Mutating an antibody against ribosomal protein bS16

The target is small ribosomal subunit protein bS16: MIKLRLKRYGKKREASYRIVAMTSLSRREGRPLEELGFYNPRTDETRLDVPAIVRRLQQGAQPTRTVRNILQKANVFEQLKSRSNAEPNSSESEPEPVS

The starting antibody Fv, with its heavy and light chains each numbered sequentially: VH: QVQLVQSGAEVKKPGASVKVSCKASGYTFTSYALSWVRQAPGQGLEWMGVIWDGGSTNYAQKLQGRVTMTTDTSTSTAYMELRSLRSDDTAVYYCARLTVSSPEVWGQGTTVTVSS VL: DIQMTQSPSSLSASVGDRVTITCRASEDTDDTLSWYQQKPGKAPKLLIYADDLLQTGVPSRFSGSGSGTDFTLTISSLQPEDFATYYCQQYSDGATFGQGTKLEIK

In silico complex, binder last:
Amino acid sequence: MIKLRLKRYGKKREASYRIVAMTSLSRREGRPLEELGFYNPRTDETRLDVPAIVRRLQQGAQPTRTVRNILQKANVFEQLKSRSNAEPNSSESEPEPVS
Amino acid sequence: QVQLVQSGAEVKKPGASVKVSCKASGYTFTSYALSWVRQAPGQGLEWMGVIWDGGSTNYAQKLQGRVTMTTDTSTSTAYMELRSLRSDDTAVYYCARLTVSSPEVWGQGTTVTVSS
Amino acid sequence: DIQMTQSPSSLSASVGDRVTITCRASEDTDDTLSWYQQKPGKAPKLLIYADDLLQTGVPSRFSGSGSGTDFTLTISSLQPEDFATYYCQQYSDGATFGQGTKLEIK
Repeated sequence: MIKLRLKRYGKKREASYRIVAMTSLSRREGRPLEELGFYNPRTDETRLDVPAIVRRLQQGAQPTRTVRNILQKANVFEQLKSRSNAEPNSSESEPEPVS
Repeated sequence: QVQLVQSGAEVKKPGASVKVSCKASGYTFTSYALSWVRQAPGQGLEWMGVIWDGGSTNYAQKLQGRVTMTTDTSTSTAYMELRSLRSDDTAVYYCARLTVSSPEVWGQGTTVTVSS
Repeated sequence: DIQMTQSPSSLSASVGDRVTITCRASEDTDDTLSWYQQKPGKAPKLLIYADDLLQTGVPSRFSGSGSGTDFTLTISSLQPEDFATYYCQQYSDGATFGQGTKLEIK
């Protein structure tokens, strides 16, 4: 089972998160299979690798409720619904990470 | 026209094995996971397991050791084998394609009857 | 390990009624929930995934809600074709289905 979850990064009151793919058997602080984006809850700043996220969701990955809410706000599930045989997500394919 | 077409009904004796096939069409077979779900007569749905696009599997704990799920990517076909059959394995067996861990496209079902 | 309990086990309702079916998880695993419809002799059909997202081709009278351990499927105006059994499902270490709710149209 692959899960899409937030992994905490940064200071206690200034925490930021990476959105990551992990196996369900991985330890909470284990190494992720793939980094998929960035989320800062304080500023609501979000950066997503949408093509990679769509691929993981198609492969049966399960988002946690918090990640699901982020993806819905960014319209990621709408891209999944398209079932397109065309090339994916032409303009969203290169999200820039925020450091 | 995404389709999952399963093999035909089977009648087995206790102690035998059964292997059900599920042929996929209308999509890229290797891009999706497949799950198997069964339903005994008059009963609810019971999840059996999942096979991921890389061939790894996760089985329901009560079936661990008796079930094997495989795929043949050259024919776009998934297989579920259940061994050491018992009368309470009598059920309709479904394959289903997953999206977001949810069975979204289902096969027509395969009836397996286990009787002495 | 997760048990899913649906309520009610069965109900009868008239065309046009608002129908509510509930599903309770034995614990909160932070996992999303899906809903299925199954008609006699047919394979199940996905209605709702990821708690409240409507599957393509499913009429908008179906909706999902809830969080934590308590989830609800609502049919806002019951139609004759909605006679079926409904299942919830949550995925954690494996999938668990609720026991089903049989909806009969009066």

Every structure and every change in binding below is a computer prediction, and none has been measured at the bench.

1. Heavy Y32M makes predicted binding far weaker. The tyrosine, in CDR-H1, rests against target Q58, and with methionine there the antibody has no reliable placement. A flexible chain may be a poor substitute for a rigid ring with a polar tip. The starting design remains the parent, the best so far, on which each step builds.

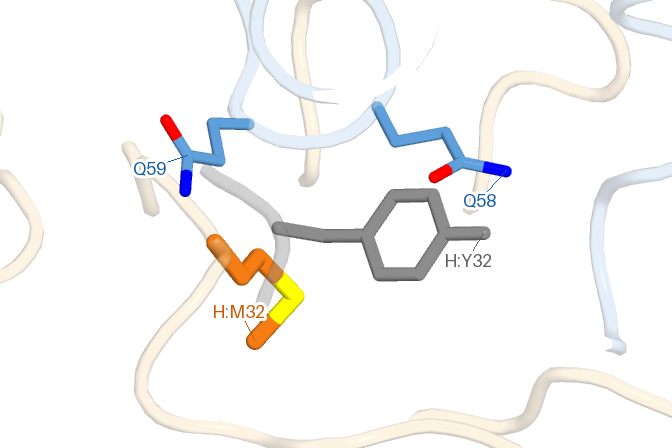
Heavy Y32M near target Q58 and Q59, with the old side chain gray, the new one orange and target residues blue. Here and below, any dashes link polar atoms that lie close in one sampled model; a bond that most other predictions lack is treated as absent in the text.

2. With heavy S101L, computed binding goes down. This CDR-H3 serine hydrogen-bonds to the backbone of target G60 and lies against Q62. The leucine variant's pose is uncertain, but a branched, greasy side chain plausibly suits this polar loop badly. Serine stays.

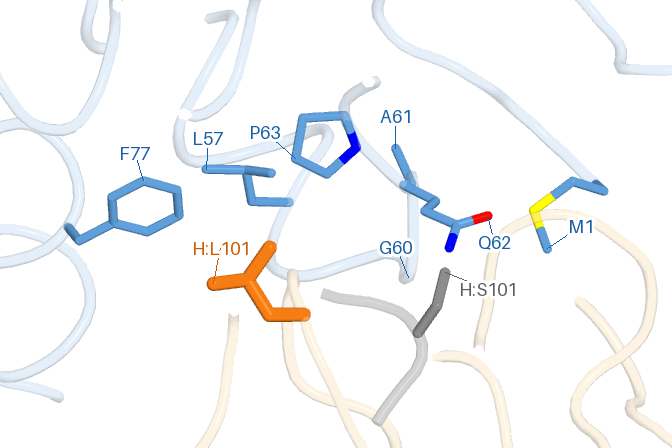
Heavy S101L, laid onto the parent's pose, near target G60 and Q62.

3. Heavy W52Y ranks better and becomes the parent. In CDR-H2, tryptophan packs against target M1 and G60, whereas the smaller tyrosine only grazes M1, I2 and Q59. Neighboring heavy D53 also loses its hydrogen bond to target Q59, so the contacts do not account for the gain.

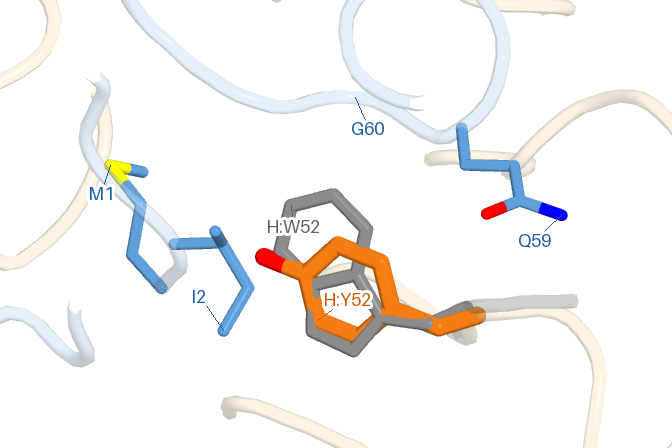
Heavy W52Y near target M1, I2, Q59 and G60, with the old binder laid onto the new pose.

4. Heavy S101G and light D31V together leave computed binding about level. Glycine gives up the hydrogen bond to target G60. In CDR-L1, valine trades aspartate's salt bridge with target K3 for packing on R65 and R68. The pose shifts, and light D30 switches its salt bridge from R65 to K3, which may compensate. Neither mutation is kept.

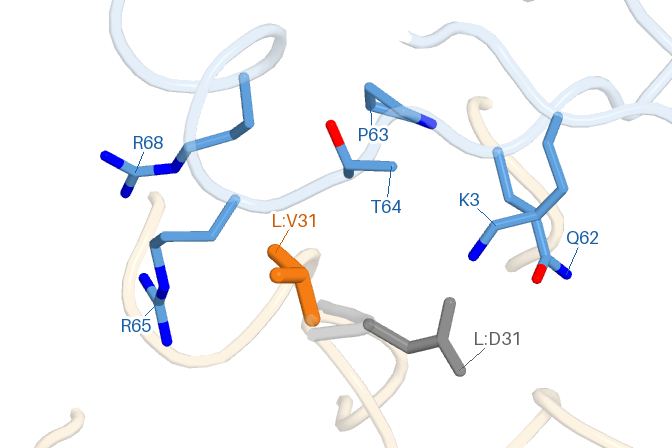
Light D31V near target K3, R65 and R68.

5. Light D52F with light Y91S is predicted to stabilize the complex, and both are carried forward. In CDR-L2, a salt bridge to target R68 gives way to a ring lying against R68 and Q72, whose long side chains offer surface for packing. In CDR-L3, serine barely reaches target M1 and Q62, where tyrosine sat snugly. This step alone cannot divide the credit.

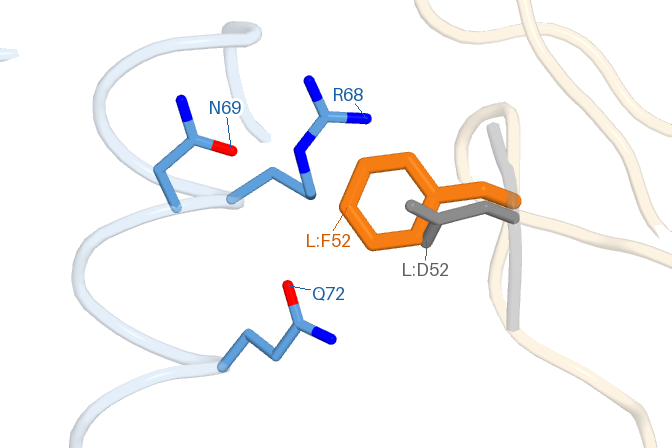
Light D52F beside target R68, N69 and Q72.

6. Pairing heavy T99N with light L54Y weakens predicted binding. Position 99 in CDR-H3 only skims target L57 and L80 with either side chain. In CDR-L2, the backbone hydrogen bond from position 54 to target K81 disappears, and elsewhere light D30 loses its salt bridge to R65. Either mutation could be responsible, and both are dropped.

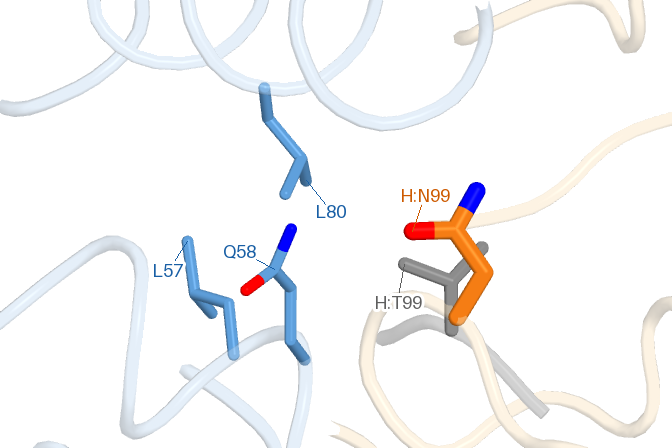
Heavy T99N near target L57, Q58 and L80.

7. Light F52H ranks far worse. Phenylalanine packs on target R68 and Q72, while the histidine variant yields no trustworthy pose. A flat ring is apparently not enough, and this spot may need a larger, less polar one. The parent is unchanged.

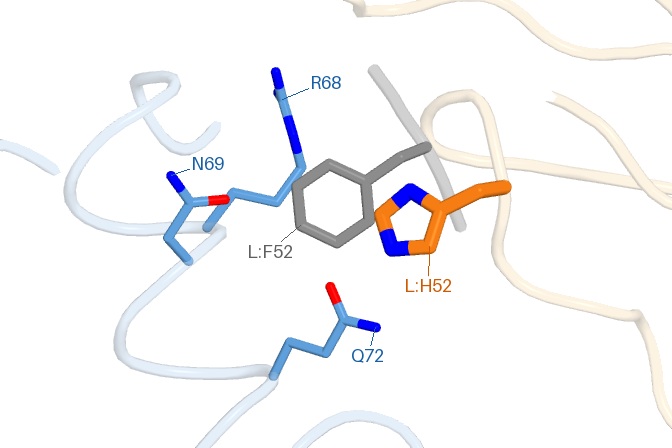
Light F52H beside target R68, N69 and Q72.

8. Computed binding falls sharply with light D51Y and light S92N. The CDR-L2 aspartate forms a salt bridge with target R68, but tyrosine finds no stable partner. In CDR-L3, position 92 goes from brushing target M1 to hydrogen-bonding with K3, while light D31 loses its own K3 salt bridge. Removing the acid at 51 is a plausible cause, though not isolated here. The pair is discarded.

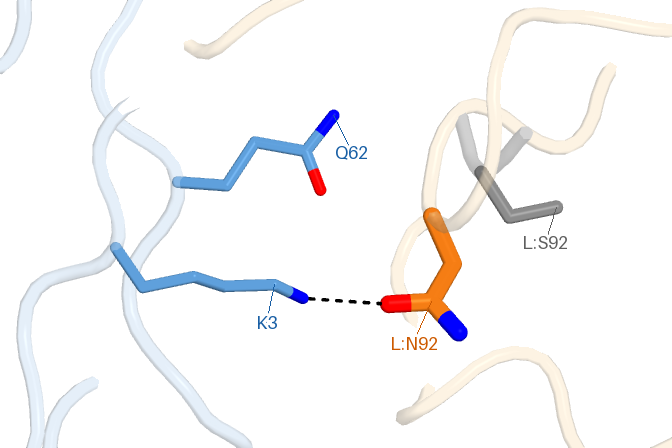
Light S92N near target K3 and Q62, with the old binder laid onto the new pose.

9. Light D31M makes little difference to predicted binding. The salt bridge to target K3 goes, but methionine packs along K3 and keeps contact with Q62. That packing may make up for the lost charge pair. The parent retains its aspartate.

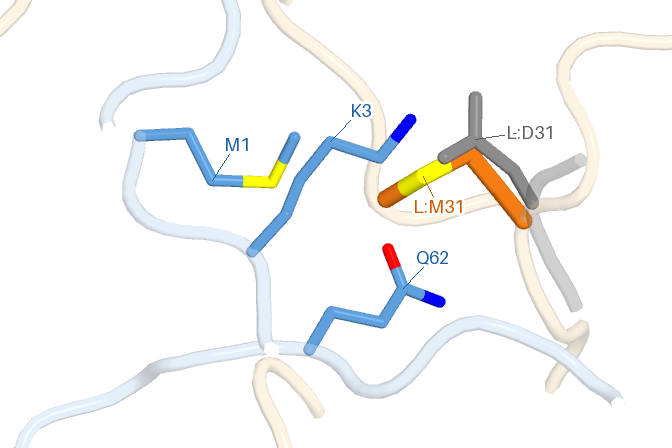
Light D31M near target M1, K3 and Q62.

10. Heavy V100L is predicted to destabilize the complex. This CDR-H3 valine nestles against target L57 and P63 and makes a backbone-to-backbone hydrogen bond with L57. Leucine keeps only the P63 contact, and the hydrogen bonds from heavy Y32 to target Q58 and heavy S101 to G60 vanish too. The extra carbon seems to nudge the loop out of its seat, so valine stays.

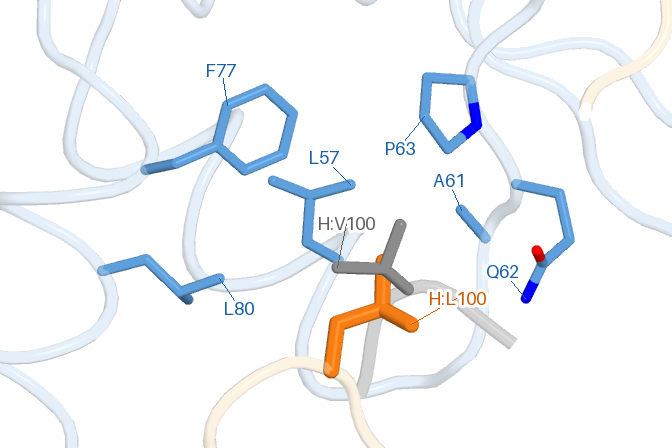
Heavy V100L among target L57, P63, F77 and L80.

11. With heavy S101H, computed binding goes up, giving a new parent. Serine's hydrogen bond to target G60 is replaced by a ring that packs across M1, G60 and Q62. Light D51 also gains a salt bridge to target R65. Given the leucine result in step 2, bulk alone is an unlikely explanation, and histidine's flat, polar shape may be what fits.

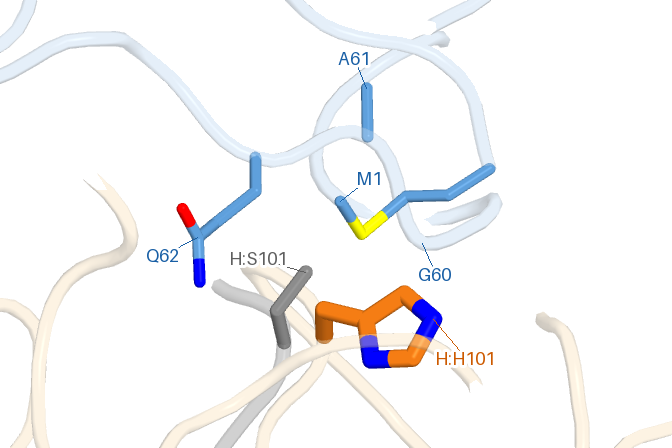
Heavy S101H against target M1, G60 and Q62.

12. Predicted binding is much weaker with heavy R97Y, which is set aside. The arginine, at the base of CDR-H3, hardly reaches target S84, yet the variant cannot be placed with confidence. So faint a contact does not explain the loss. Arginine here often supports the loop's shape, which may be its real job.

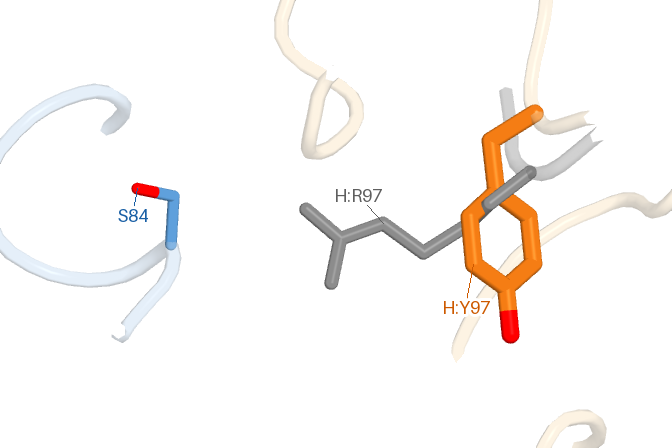
Heavy R97Y, laid onto the parent's pose, near target S84.

13. Light F52D, a return to the starting residue, ranks far worse. The salt bridge to target R68 comes back, but the ring's packing on R68 and Q72 goes, and light D30 loses contacts with K3, T64 and R65. This isolates position 52: in this parent, phenylalanine is favored over a complementary charge, and it stays.

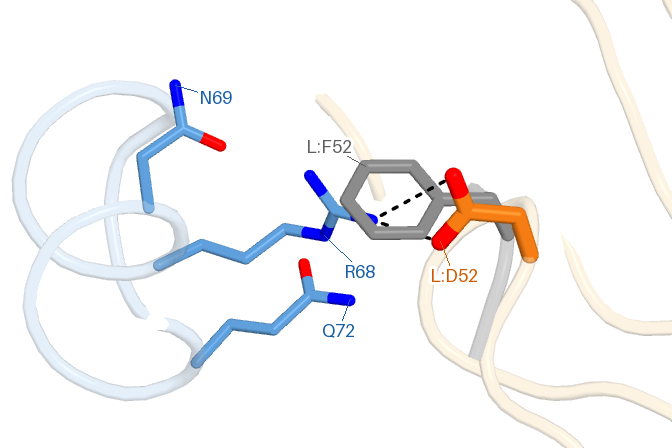
Light F52D beside target R68, N69 and Q72.

14. Heavy D53N leaves computed binding essentially unchanged. Both aspartate and its neutral counterpart only brush target Q59 from CDR-H2, so the charge probably matters little at this edge. The mutation is not adopted.

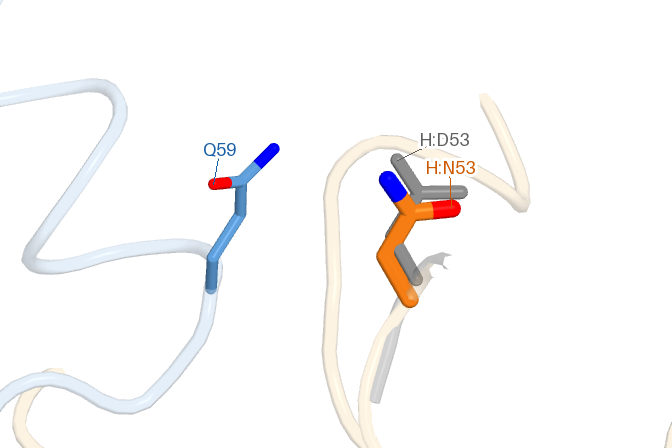
Heavy D53N near target Q59.

15. Light D51V lowers computed binding. Aspartate forms salt bridges with target R65 and R68, whereas uncharged valine scarcely contacts R68. Light D30 and D31 swap partners, D30 now pairing with target K3 and D31 with R65. As step 8 also suggests, the arginines seem to want an acid here, and the parent keeps it.

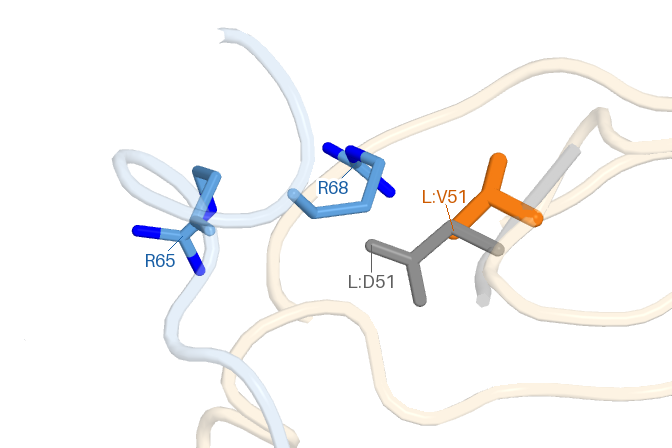
Light D51V near target R65 and R68.

16. Light D31A combined with light S92D ranks worse. Alanine gives up the salt bridge to target K3 and sits against R65 and R68. Position 92 leaves target M1 to form a salt bridge with K3 and a hydrogen bond with Q62, while light D51 loses its pairing with R65. The relocated charge apparently does not repay these losses, though neither mutation can be blamed alone. Both are dropped.

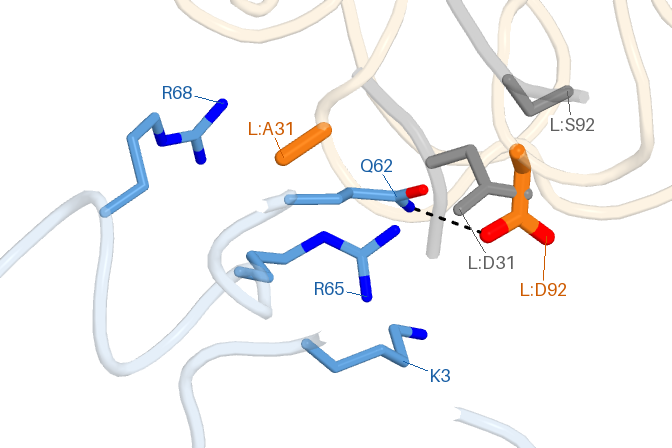
Light D31A and S92D near target K3, Q62, R65 and R68, with the old binder laid onto the new pose.

17. Light S91A ranks about even with the parent, which stands. The hydrogen bond to target Q62 comes from this residue's backbone, so alanine preserves it. Heavy H101 and light T32 lose contacts with Q62 at no evident cost. The serine hydroxyl looks dispensable.

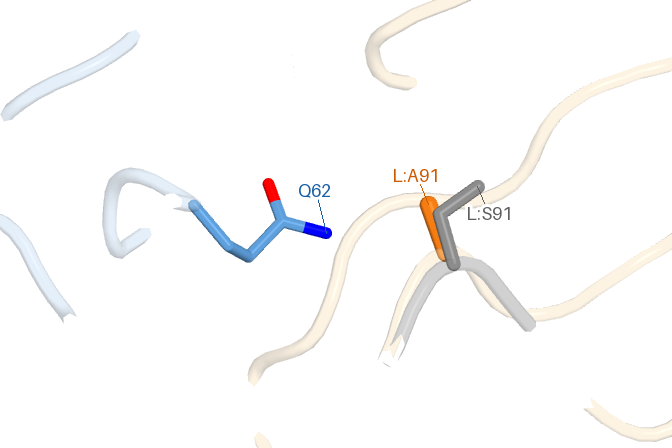
Light S91A beside target Q62.

18. Heavy Y32L with light D30R is predicted to destabilize the complex severely, and neither is kept. In the parent, the tyrosine packs on and hydrogen-bonds to target Q58, while the CDR-L1 aspartate forms a salt bridge with R65 and contacts K3 and T64. No dependable pose emerges for the variant. Leucine lacks the hydroxyl and arginine brings positive charge to a positive patch, so either could do the damage.

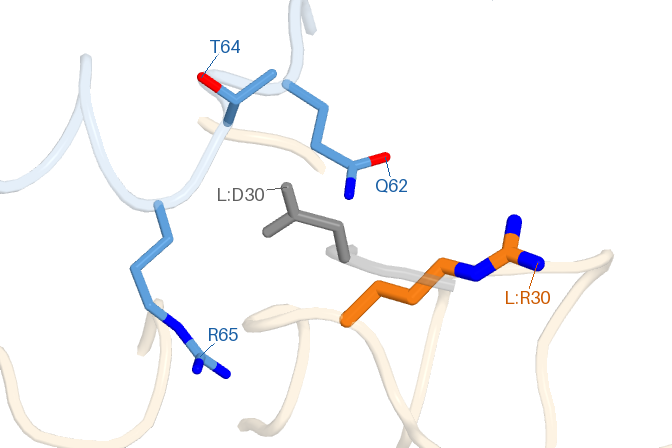
Light D30R near target Q62, T64 and R65.

The best design comes from step 11 and carries heavy W52Y and S101H with light D52F and Y91S. It ranks far better than the start, and its interface is predicted with confidence.

Its sequence is: VH: QVQLVQSGAEVKKPGASVKVSCKASGYTFTSYALSWVRQAPGQGLEWMGVIYDGGSTNYAQKLQGRVTMTTDTSTSTAYMELRSLRSDDTAVYYCARLTVHSPEVWGQGTTVTVSS VL: DIQMTQSPSSLSASVGDRVTITCRASEDTDDTLSWYQQKPGKAPKLLIYADFLLQTGVPSRFSGSGSGTDFTLTISSLQPEDFATYYCQQSSDGATFGQGTKLEIK

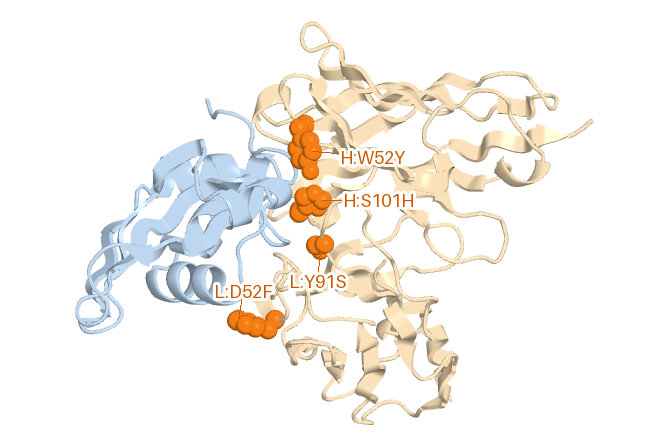
The final complex, with the target pale blue, the binder pale orange and side chains that differ from the start as orange spheres.

Against bS16, the predictions favor a light chain that meets target K3, R65 and R68 with both acids and a hydrophobic ring. Light D28, D30 and D51 pair with R65, and D51 also with R68, while light F52 lies against R68 and Q72. Light D31 pairs with K3, though methionine does about as well. Light 91 accepts either serine or alanine.

On the heavy chain, they favor a compact valine at 100 against target L57, P63 and F77, histidine at 101 across M1, G60 and Q62, and tyrosine at 32 beside Q58. Tyrosine at heavy 52 and arginine at heavy 97 are also preferred, despite little direct contact.

The predictions argue against leucine at heavy 100 or 101, methionine at heavy 32, tyrosine at heavy 97, removing the acid at light 51, and histidine or aspartate at light 52. Positive charge near target R65 is probably unwelcome too, although it was tried only alongside another mutation.